The target is a multi-ubiquitin domain-containing protein from bacteria.

Target sequence: MTDHTDMKEEDSGVEEVLDEIADLEEYAKLGKRPPLAKGYRIRVNGDAFVVHDPKPTGRAILTLAGLIPAEQYTLRVKLAGGKPRKVGLDEKVDLRHPGVEKFKALPRDQTEG

Starting antibody Fv, with heavy (H:) and light (L:) chains each numbered sequentially: VH: QVQLQESGPGLVKPSETLSLTCTVSGFSISDYQWHWVRQAPGKGLEWLGVIYDPEYTVYNTPFTSRLTISVDTSKNQFSLKLSSVTAADTAVYYCARMNKGLLDHWGQGTLVTVSS VL: EIVLTQSPDFQSVTPKEKVTITCRASQSVDRNLHWYQQKPDQSPKLLIKHASESASGIPSRFSGSGSGTDFTLTINSLEAEDAATYYCQQRIDLPTTFGQGTKLEIK

A model of the two together, with the target as the first chain:
Amino acid sequence: MTDHTDMKEEDSGVEEVLDEIADLEEYAKLGKRPPLAKGYRIRVNGDAFVVHDPKPTGRAILTLAGLIPAEQYTLRVKLAGGKPRKVGLDEKVDLRHPGVEKFKALPRDQTEG
Amino acid sequence: QVQLQESGPGLVKPSETLSLTCTVSGFSISDYQWHWVRQAPGKGLEWLGVIYDPEYTVYNTPFTSRLTISVDTSKNQFSLKLSSVTAADTAVYYCARMNKGLLDHWGQGTLVTVSS
Amino acid sequence: EIVLTQSPDFQSVTPKEKVTITCRASQSVDRNLHWYQQKPDQSPKLLIKHASESASGIPSRFSGSGSGTDFTLTINSLEAEDAATYYCQQRIDLPTTFGQGTKLEIK
Repeated sequence: MTDHTDMKEEDSGVEEVLDEIADLEEYAKLGKRPPLAKGYRIRVNGDAFVVHDPKPTGRAILTLAGLIPAEQYTLRVKLAGGKPRKVGLDEKVDLRHPGVEKFKALPRDQTEG
Repeated sequence: QVQLQESGPGLVKPSETLSLTCTVSGFSISDYQWHWVRQAPGKGLEWLGVIYDPEYTVYNTPFTSRLTISVDTSKNQFSLKLSSVTAADTAVYYCARMNKGLLDHWGQGTLVTVSS
Repeated sequence: EIVLTQSPDFQSVTPKEKVTITCRASQSVDRNLHWYQQKPDQSPKLLIKHASESASGIPSRFSGSGSGTDFTLTINSLEAEDAATYYCQQRIDLPTTFGQGTKLEIK
């Protein structure tokens, strides 16, 4: 029931939700936009987590990874082929943005420079 | 030293509300995330839910209609309320601290028996 | 919900033996799989984190391995104090879930 033949090719006009977890690193490696899915597998400092909101805040990502209080950390998102960029705590991150690969979090007092 | 202590009635009547409090010492409750886990006699561990902050909780699916977890930062405590209990809710109830995604400290547990 | 299935449910073991406990996940949990030890009448204690990393203060005879769906906890030279129930837990998704437990008793 879960193979790709049940899923329309991209750009069908009315996008159906995938009944599986979309792995962001896998989509980024393939150069594809993740579909709407019931959840998204992300990586934070190498550890994998499932996010069900396609547009979580930086705070939500840090909280999911157990990095609290979130104010004590900086969060960066790595886009495939690009440099990591900072994600604000109240900034929503579009997990379906093409190329979203992984996240890196560091304690704030180690992010000088 | 971090210490977690569960407290509350050990006996609850069917259809009533089971209410427990976890008192945290050694650390501020706002610095970590807090879980409730239970264990029916002779059975395995069953996760009930987590509170991240006063406005954000996540409950295990079977309990979403009956379970409330809350925090009182002024008392350094967090609490569990489970409504409409039956004998199936008889268990040892544990509170636990989540640190960096891991349950690294647990209370001693408290047995709650649901019986007429 | 991610189901974790442990094997065996119960094992009677002799001191100094090598003991292997397995945990199989119904879908990939990557390495977000952790092991707890619960001795009789005690609270659970974190033993192995992230599939293979020892928690603080855990004896070196305990080791973990695996990723994805298949995981193993190994006790390389069992001691009498290791009589306990062992649980795996995934934290890749909520609800977090535990395996049903593996009880080890000393013969």

Every structure and binding outcome here is computed from a model, not measured.

## Step 1: L:Arg91

In CDR-L3, L:Arg91 hydrogen-bonds to the backbone of target Leu64. Does editing L:arginine 91 to tyrosine make a better, worse or equivalent binder?

A far worse one, by prediction, with no reliable bound arrangement. The rigid ring probably cannot reproduce arginine's reach to that backbone.

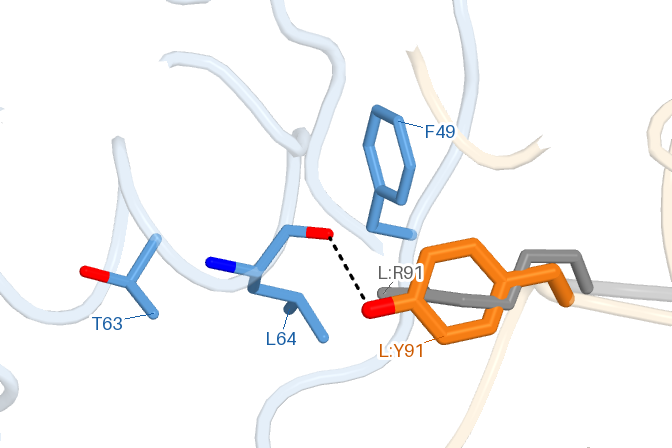
L:arginine 91 to tyrosine, with the old side chain gray, the new one orange, and target Phe49, Thr63 and Leu64 blue. Throughout, dashed lines are the polar contacts of just the one model drawn; the description keeps to bonds found in a majority of the models.

## Step 2: H:Gly101

H:Gly101 in CDR-H3 grazes target Ala65 and Gly66. Is the H:glycine 101 to arginine variant predicted to bind better?

No, it is predicted worse. Arginine packs against target Asp47, Phe49 and Ala65, salt-bridges Asp47 and hydrogen-bonds to the Ala48 backbone. Despite further gains elsewhere, L:Arg91 loses its bond to target Leu64, and L:Ile92 its packing against target Val50. Those losses may outweigh the additions.

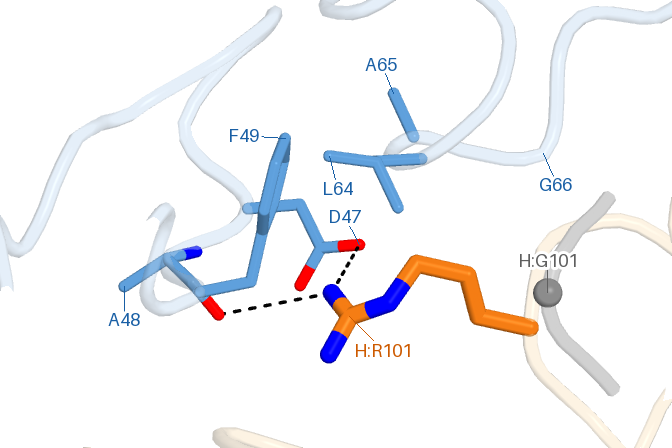
H:glycine 101 to arginine, with target Asp47, Ala48, Phe49 and Ala65.

## Step 3: H:Lys100

H:Lys100 shares a backbone hydrogen bond with target Gly66. Would H:lysine 100 to tyrosine mature affinity?

No, predicted affinity erodes sharply, and no convincing complex emerges. Tyrosine has the same backbone atoms, so the trouble may lie in fitting its ring.

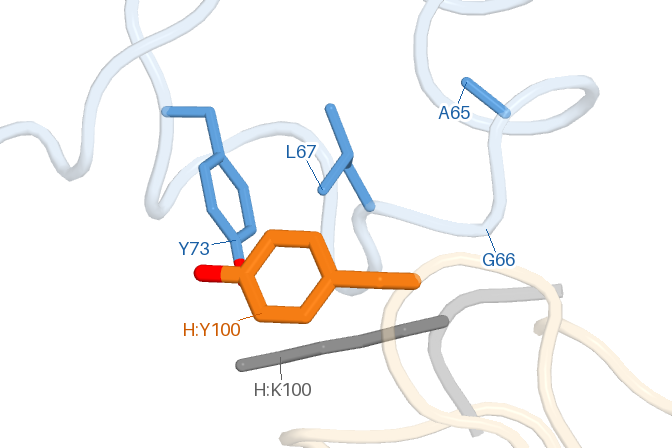
H:lysine 100 to tyrosine, with target Gly66 and Tyr73.

## Step 4: CDR-H1 and CDR-L3

L:Ile92 packs against target Ala48, Phe49 and Val50, bonding backbone to backbone with Val50. L:Asp93 touches target Val50 and hydrogen-bonds to His52. H:Asp31 grazes target Ile68 and Pro69, while L:Leu94 has no steady contact. How do H:aspartate 31 to phenylalanine, L:isoleucine 92 to phenylalanine, L:aspartate 93 to leucine and L:leucine 94 to valine fare together?

Predicted binding is far worse, and the antibody's placement is uncertain. Disturbing CDR-L3 is a plausible cause, though this step isolates no edit.

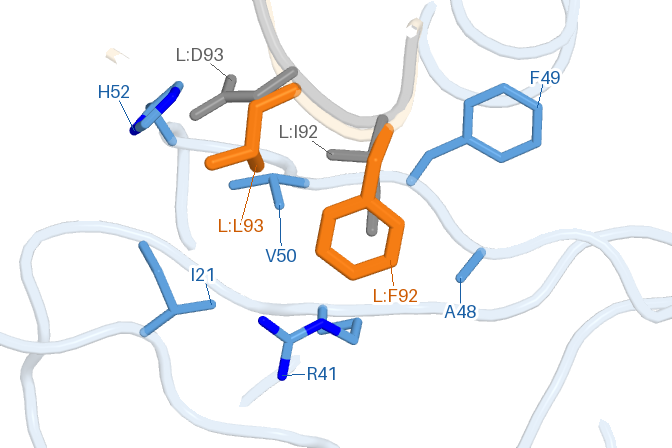
L:isoleucine 92 to phenylalanine and L:aspartate 93 to leucine, overlaid on the earlier pose with target Phe49, Val50 and His52.

## Step 5: L:His50

L:His50 in CDR-L2 lightly touches target Asp47. Is L:histidine 50 to tyrosine predicted to give the better binder?

No, it is predicted far worse, without a dependable pose. So faint a contact does not explain so large a loss.

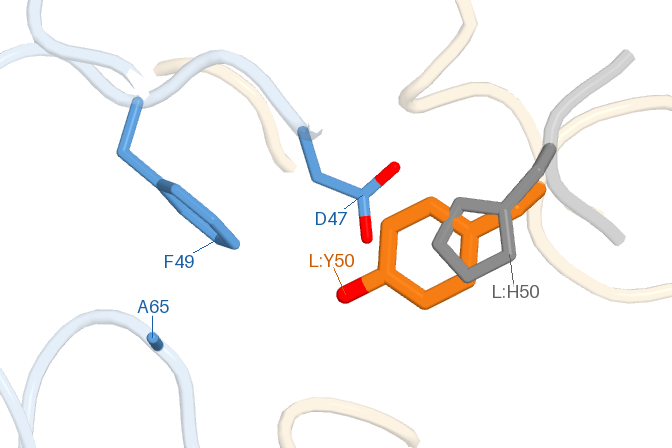
L:histidine 50 to tyrosine, with target Asp47, Phe49 and Ala65.

## Step 6: H:Asp31

H:Asp31 in CDR-H1 skims target Ile68 and Pro69. Would H:aspartate 31 to alanine count as affinity-maturing?

Yes, predicted affinity rises, and this becomes the working design. The contacts stay equally faint, so the benefit may come from removing a charge beside two nonpolar residues.

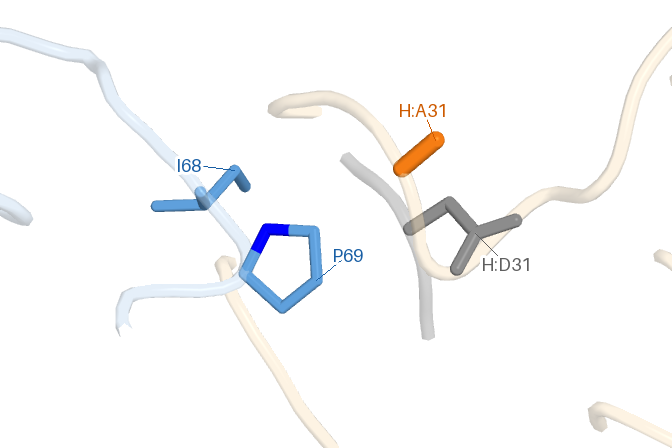
H:aspartate 31 to alanine, with target Ile68 and Pro69.

## Step 7: L:Ser28

L:Ser28 in CDR-L1 just reaches target Arg41. Is L:serine 28 to tyrosine better, worse or equivalent?

About equivalent in predicted binding, so serine stays. The ring rests against target Arg41, apparently for little net gain.

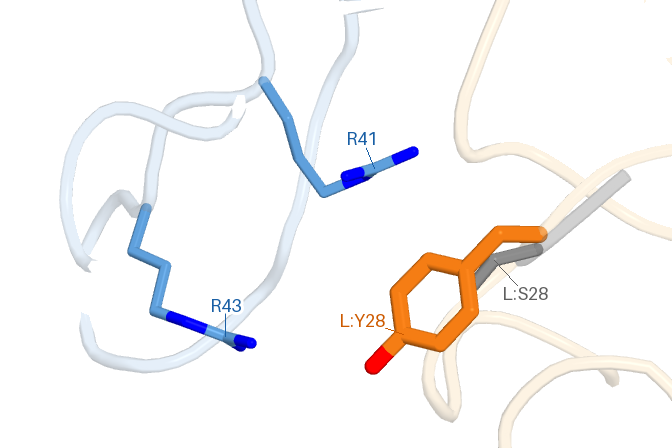
L:serine 28 to tyrosine, with target Arg41 and Arg43.

## Step 8: L:Ile92

L:Ile92 lies along the target strand from Ala48 to Val50. Is the L:isoleucine 92 to tyrosine variant predicted to bind better?

No, it is predicted far worse and finds no trustworthy pose. A large ring probably crowds the strand and disrupts the backbone pairing with target Val50.

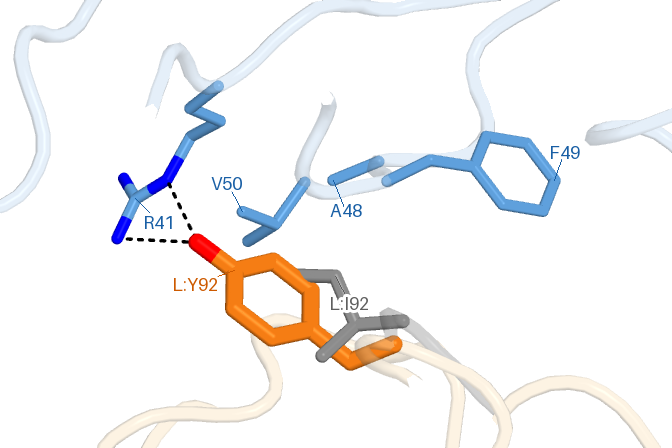
L:isoleucine 92 to tyrosine, with target Ala48, Phe49 and Val50.

## Step 9: Three loops

H:Ala31 grazes target Ile68 and Pro69, H:Tyr56 packs against target Thr63, H:Thr57 lacks a steady contact, and L:Ile92 holds the strand. Would combining H:alanine 31 to glycine, H:tyrosine 56 to phenylalanine, H:threonine 57 to proline and L:isoleucine 92 to tyrosine mature affinity?

No, computed affinity falls steeply, with no reliable complex. L:Tyr92 does this alone and could account for the loss, leaving the other edits unjudged.

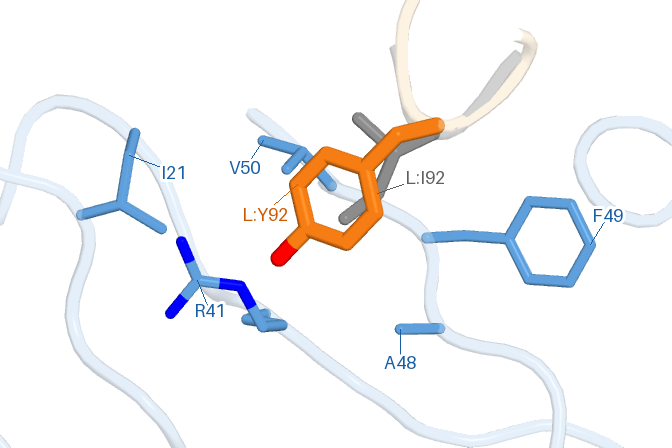
L:isoleucine 92 to tyrosine, overlaid on the earlier pose with target Ala48, Phe49 and Val50.

## Step 10: H:Asp53

H:Asp53 in CDR-H2 has no steady target contact. Does H:aspartate 53 to asparagine leave binding better, worse or unchanged?

Better, by prediction, and the edit is kept. Asparagine makes no steady contact either, so contacts cannot explain it, though shedding a negative charge may help.

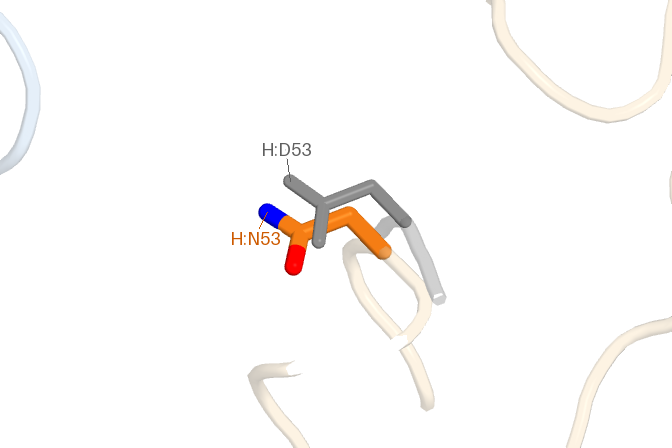
H:aspartate 53 to asparagine, with no target residue close enough to draw.

## Step 11: H:Val58

H:Val58, in the same loop, also lacks a lasting contact. Is H:valine 58 to threonine predicted to give the better binder?

Yes, it is predicted better and joins the working design. Threonine is similar in size and more polar, but no new contact accounts for the gain.

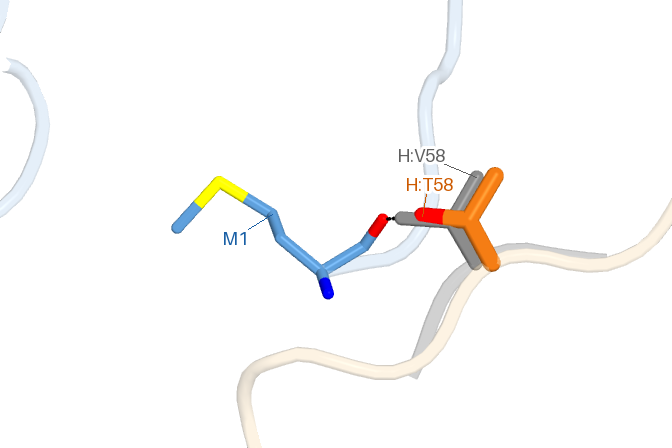
H:valine 58 to threonine, with target Met1.

## Step 12: L:Asp93

L:Asp93 rests against target Val50 and His52, hydrogen-bonding to the latter. Would L:aspartate 93 to leucine be affinity-maturing?

No, modelled affinity drops greatly. Leucine keeps the Val50 packing but loses His52, suggesting that this target histidine needs a polar partner.

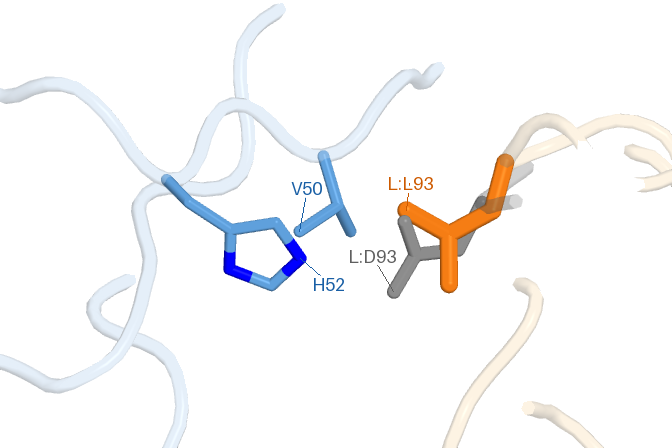
L:aspartate 93 to leucine, with target Val50 and His52.

## Step 13: H:Tyr32

H:Tyr32 in CDR-H1 brushes target Ile68. Does H:tyrosine 32 to methionine make a better, worse or equivalent binder?

A worse one, as computed. Methionine brushes Ile68 too, so contacts offer no explanation, although the ring might support the loop's shape.

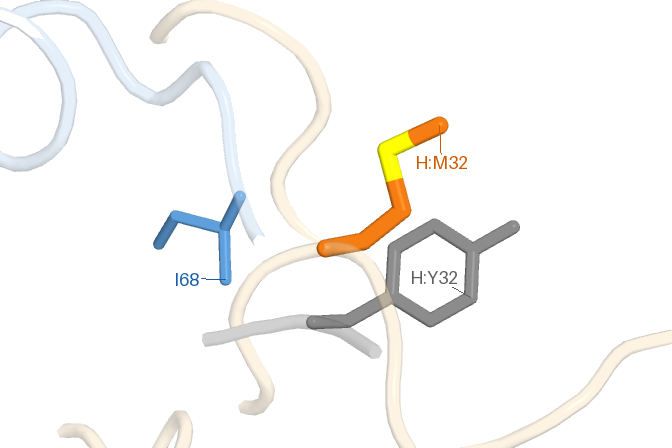
H:tyrosine 32 to methionine, with target Ile68.

## Step 14: Four loops

In the working design, H:Lys100 only grazes target Ala65, Gly66, Leu67 and Tyr73, and L:Gln27 skims target Ile21. H:Thr57 and L:Ala55 have no steady contacts. Is a variant with H:threonine 57 to isoleucine, H:lysine 100 to arginine, L:glutamine 27 to tyrosine and L:alanine 55 to valine predicted to bind better?

Yes, it is predicted better, and all four edits are kept. H:Arg100 hydrogen-bonds to target Tyr73 and L:Tyr27 packs against target Ile21, while H:Ile57 and L:Val55 stay unengaged. Target Arg41 also gains a hydrogen bond with the L:Ser28 backbone and a salt bridge with L:Asp30. These additions probably help, but no single edit can take the credit.

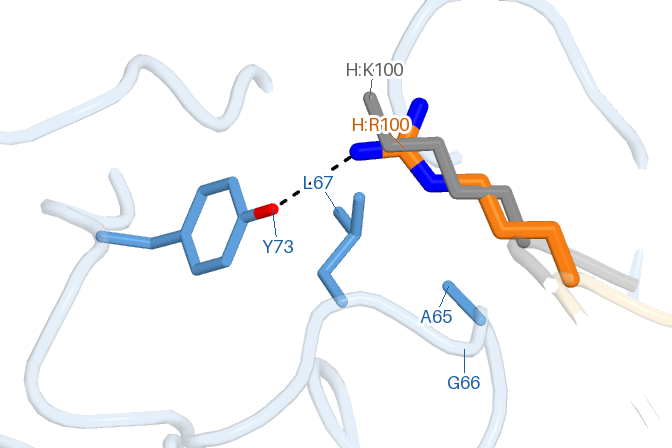
H:lysine 100 to arginine, with target Gly66 and Tyr73.

## Step 15: L:Arg91

L:Arg91 still bonds to the backbone of target Leu64. Would L:arginine 91 to phenylalanine mature affinity?

No, predicted affinity erodes severely. Phenylalanine's side chain cannot donate that hydrogen bond and makes no steady contact. Together with the tyrosine result, this suggests a need for a long, flexible donor.

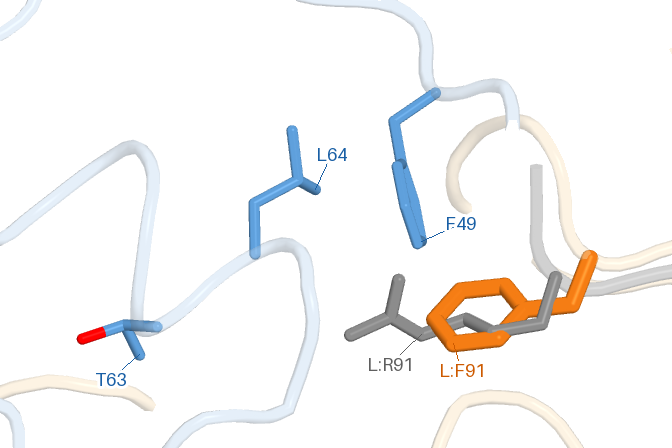
L:arginine 91 to phenylalanine, with target Phe49, Thr63 and Leu64.

## Which design comes out best?

The step 14 design does, with far better predicted binding than the start and a confidently modelled interface. It carries H:Ala31, H:Asn53, H:Ile57, H:Thr58, H:Arg100, L:Tyr27 and L:Val55.

Final sequence: VH: QVQLQESGPGLVKPSETLSLTCTVSGFSISAYQWHWVRQAPGKGLEWLGVIYNPEYITYNTPFTSRLTISVDTSKNQFSLKLSSVTAADTAVYYCARMNRGLLDHWGQGTLVTVSS VL: EIVLTQSPDFQSVTPKEKVTITCRASYSVDRNLHWYQQKPDQSPKLLIKHASESVSGIPSRFSGSGSGTDFTLTINSLEAEDAATYYCQQRIDLPTTFGQGTKLEIK

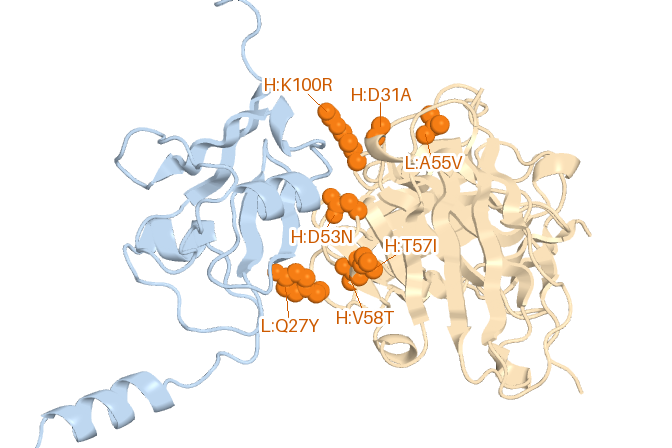
The final complex, with the target pale blue, the binder pale orange and the edited side chains as orange spheres.

## What does this target want from a binder?

The predictions favor a CDR-L3 with arginine at L:91 for the target's Leu64 backbone, a branched aliphatic isoleucine at L:92 against its Ala48 to Val50 strand, and a hydrogen-bonding aspartate at L:93 for its His52. Around these, L:Asp30 pairs with target Arg41 and Arg43, while H:Gln33, H:Tyr52 and H:Tyr56 cover the target's Thr63 and Ile68 patch.

They also favor neutral residues at H:31 and H:53, threonine at H:58 and, as part of a group, arginine at H:100 and tyrosine at L:27. They disfavor aromatic rings at L:91 and L:92, tyrosine at L:50 or H:100, leucine at L:93, methionine at H:32, and arginine at H:101, where added contacts come at the expense of those in CDR-L3.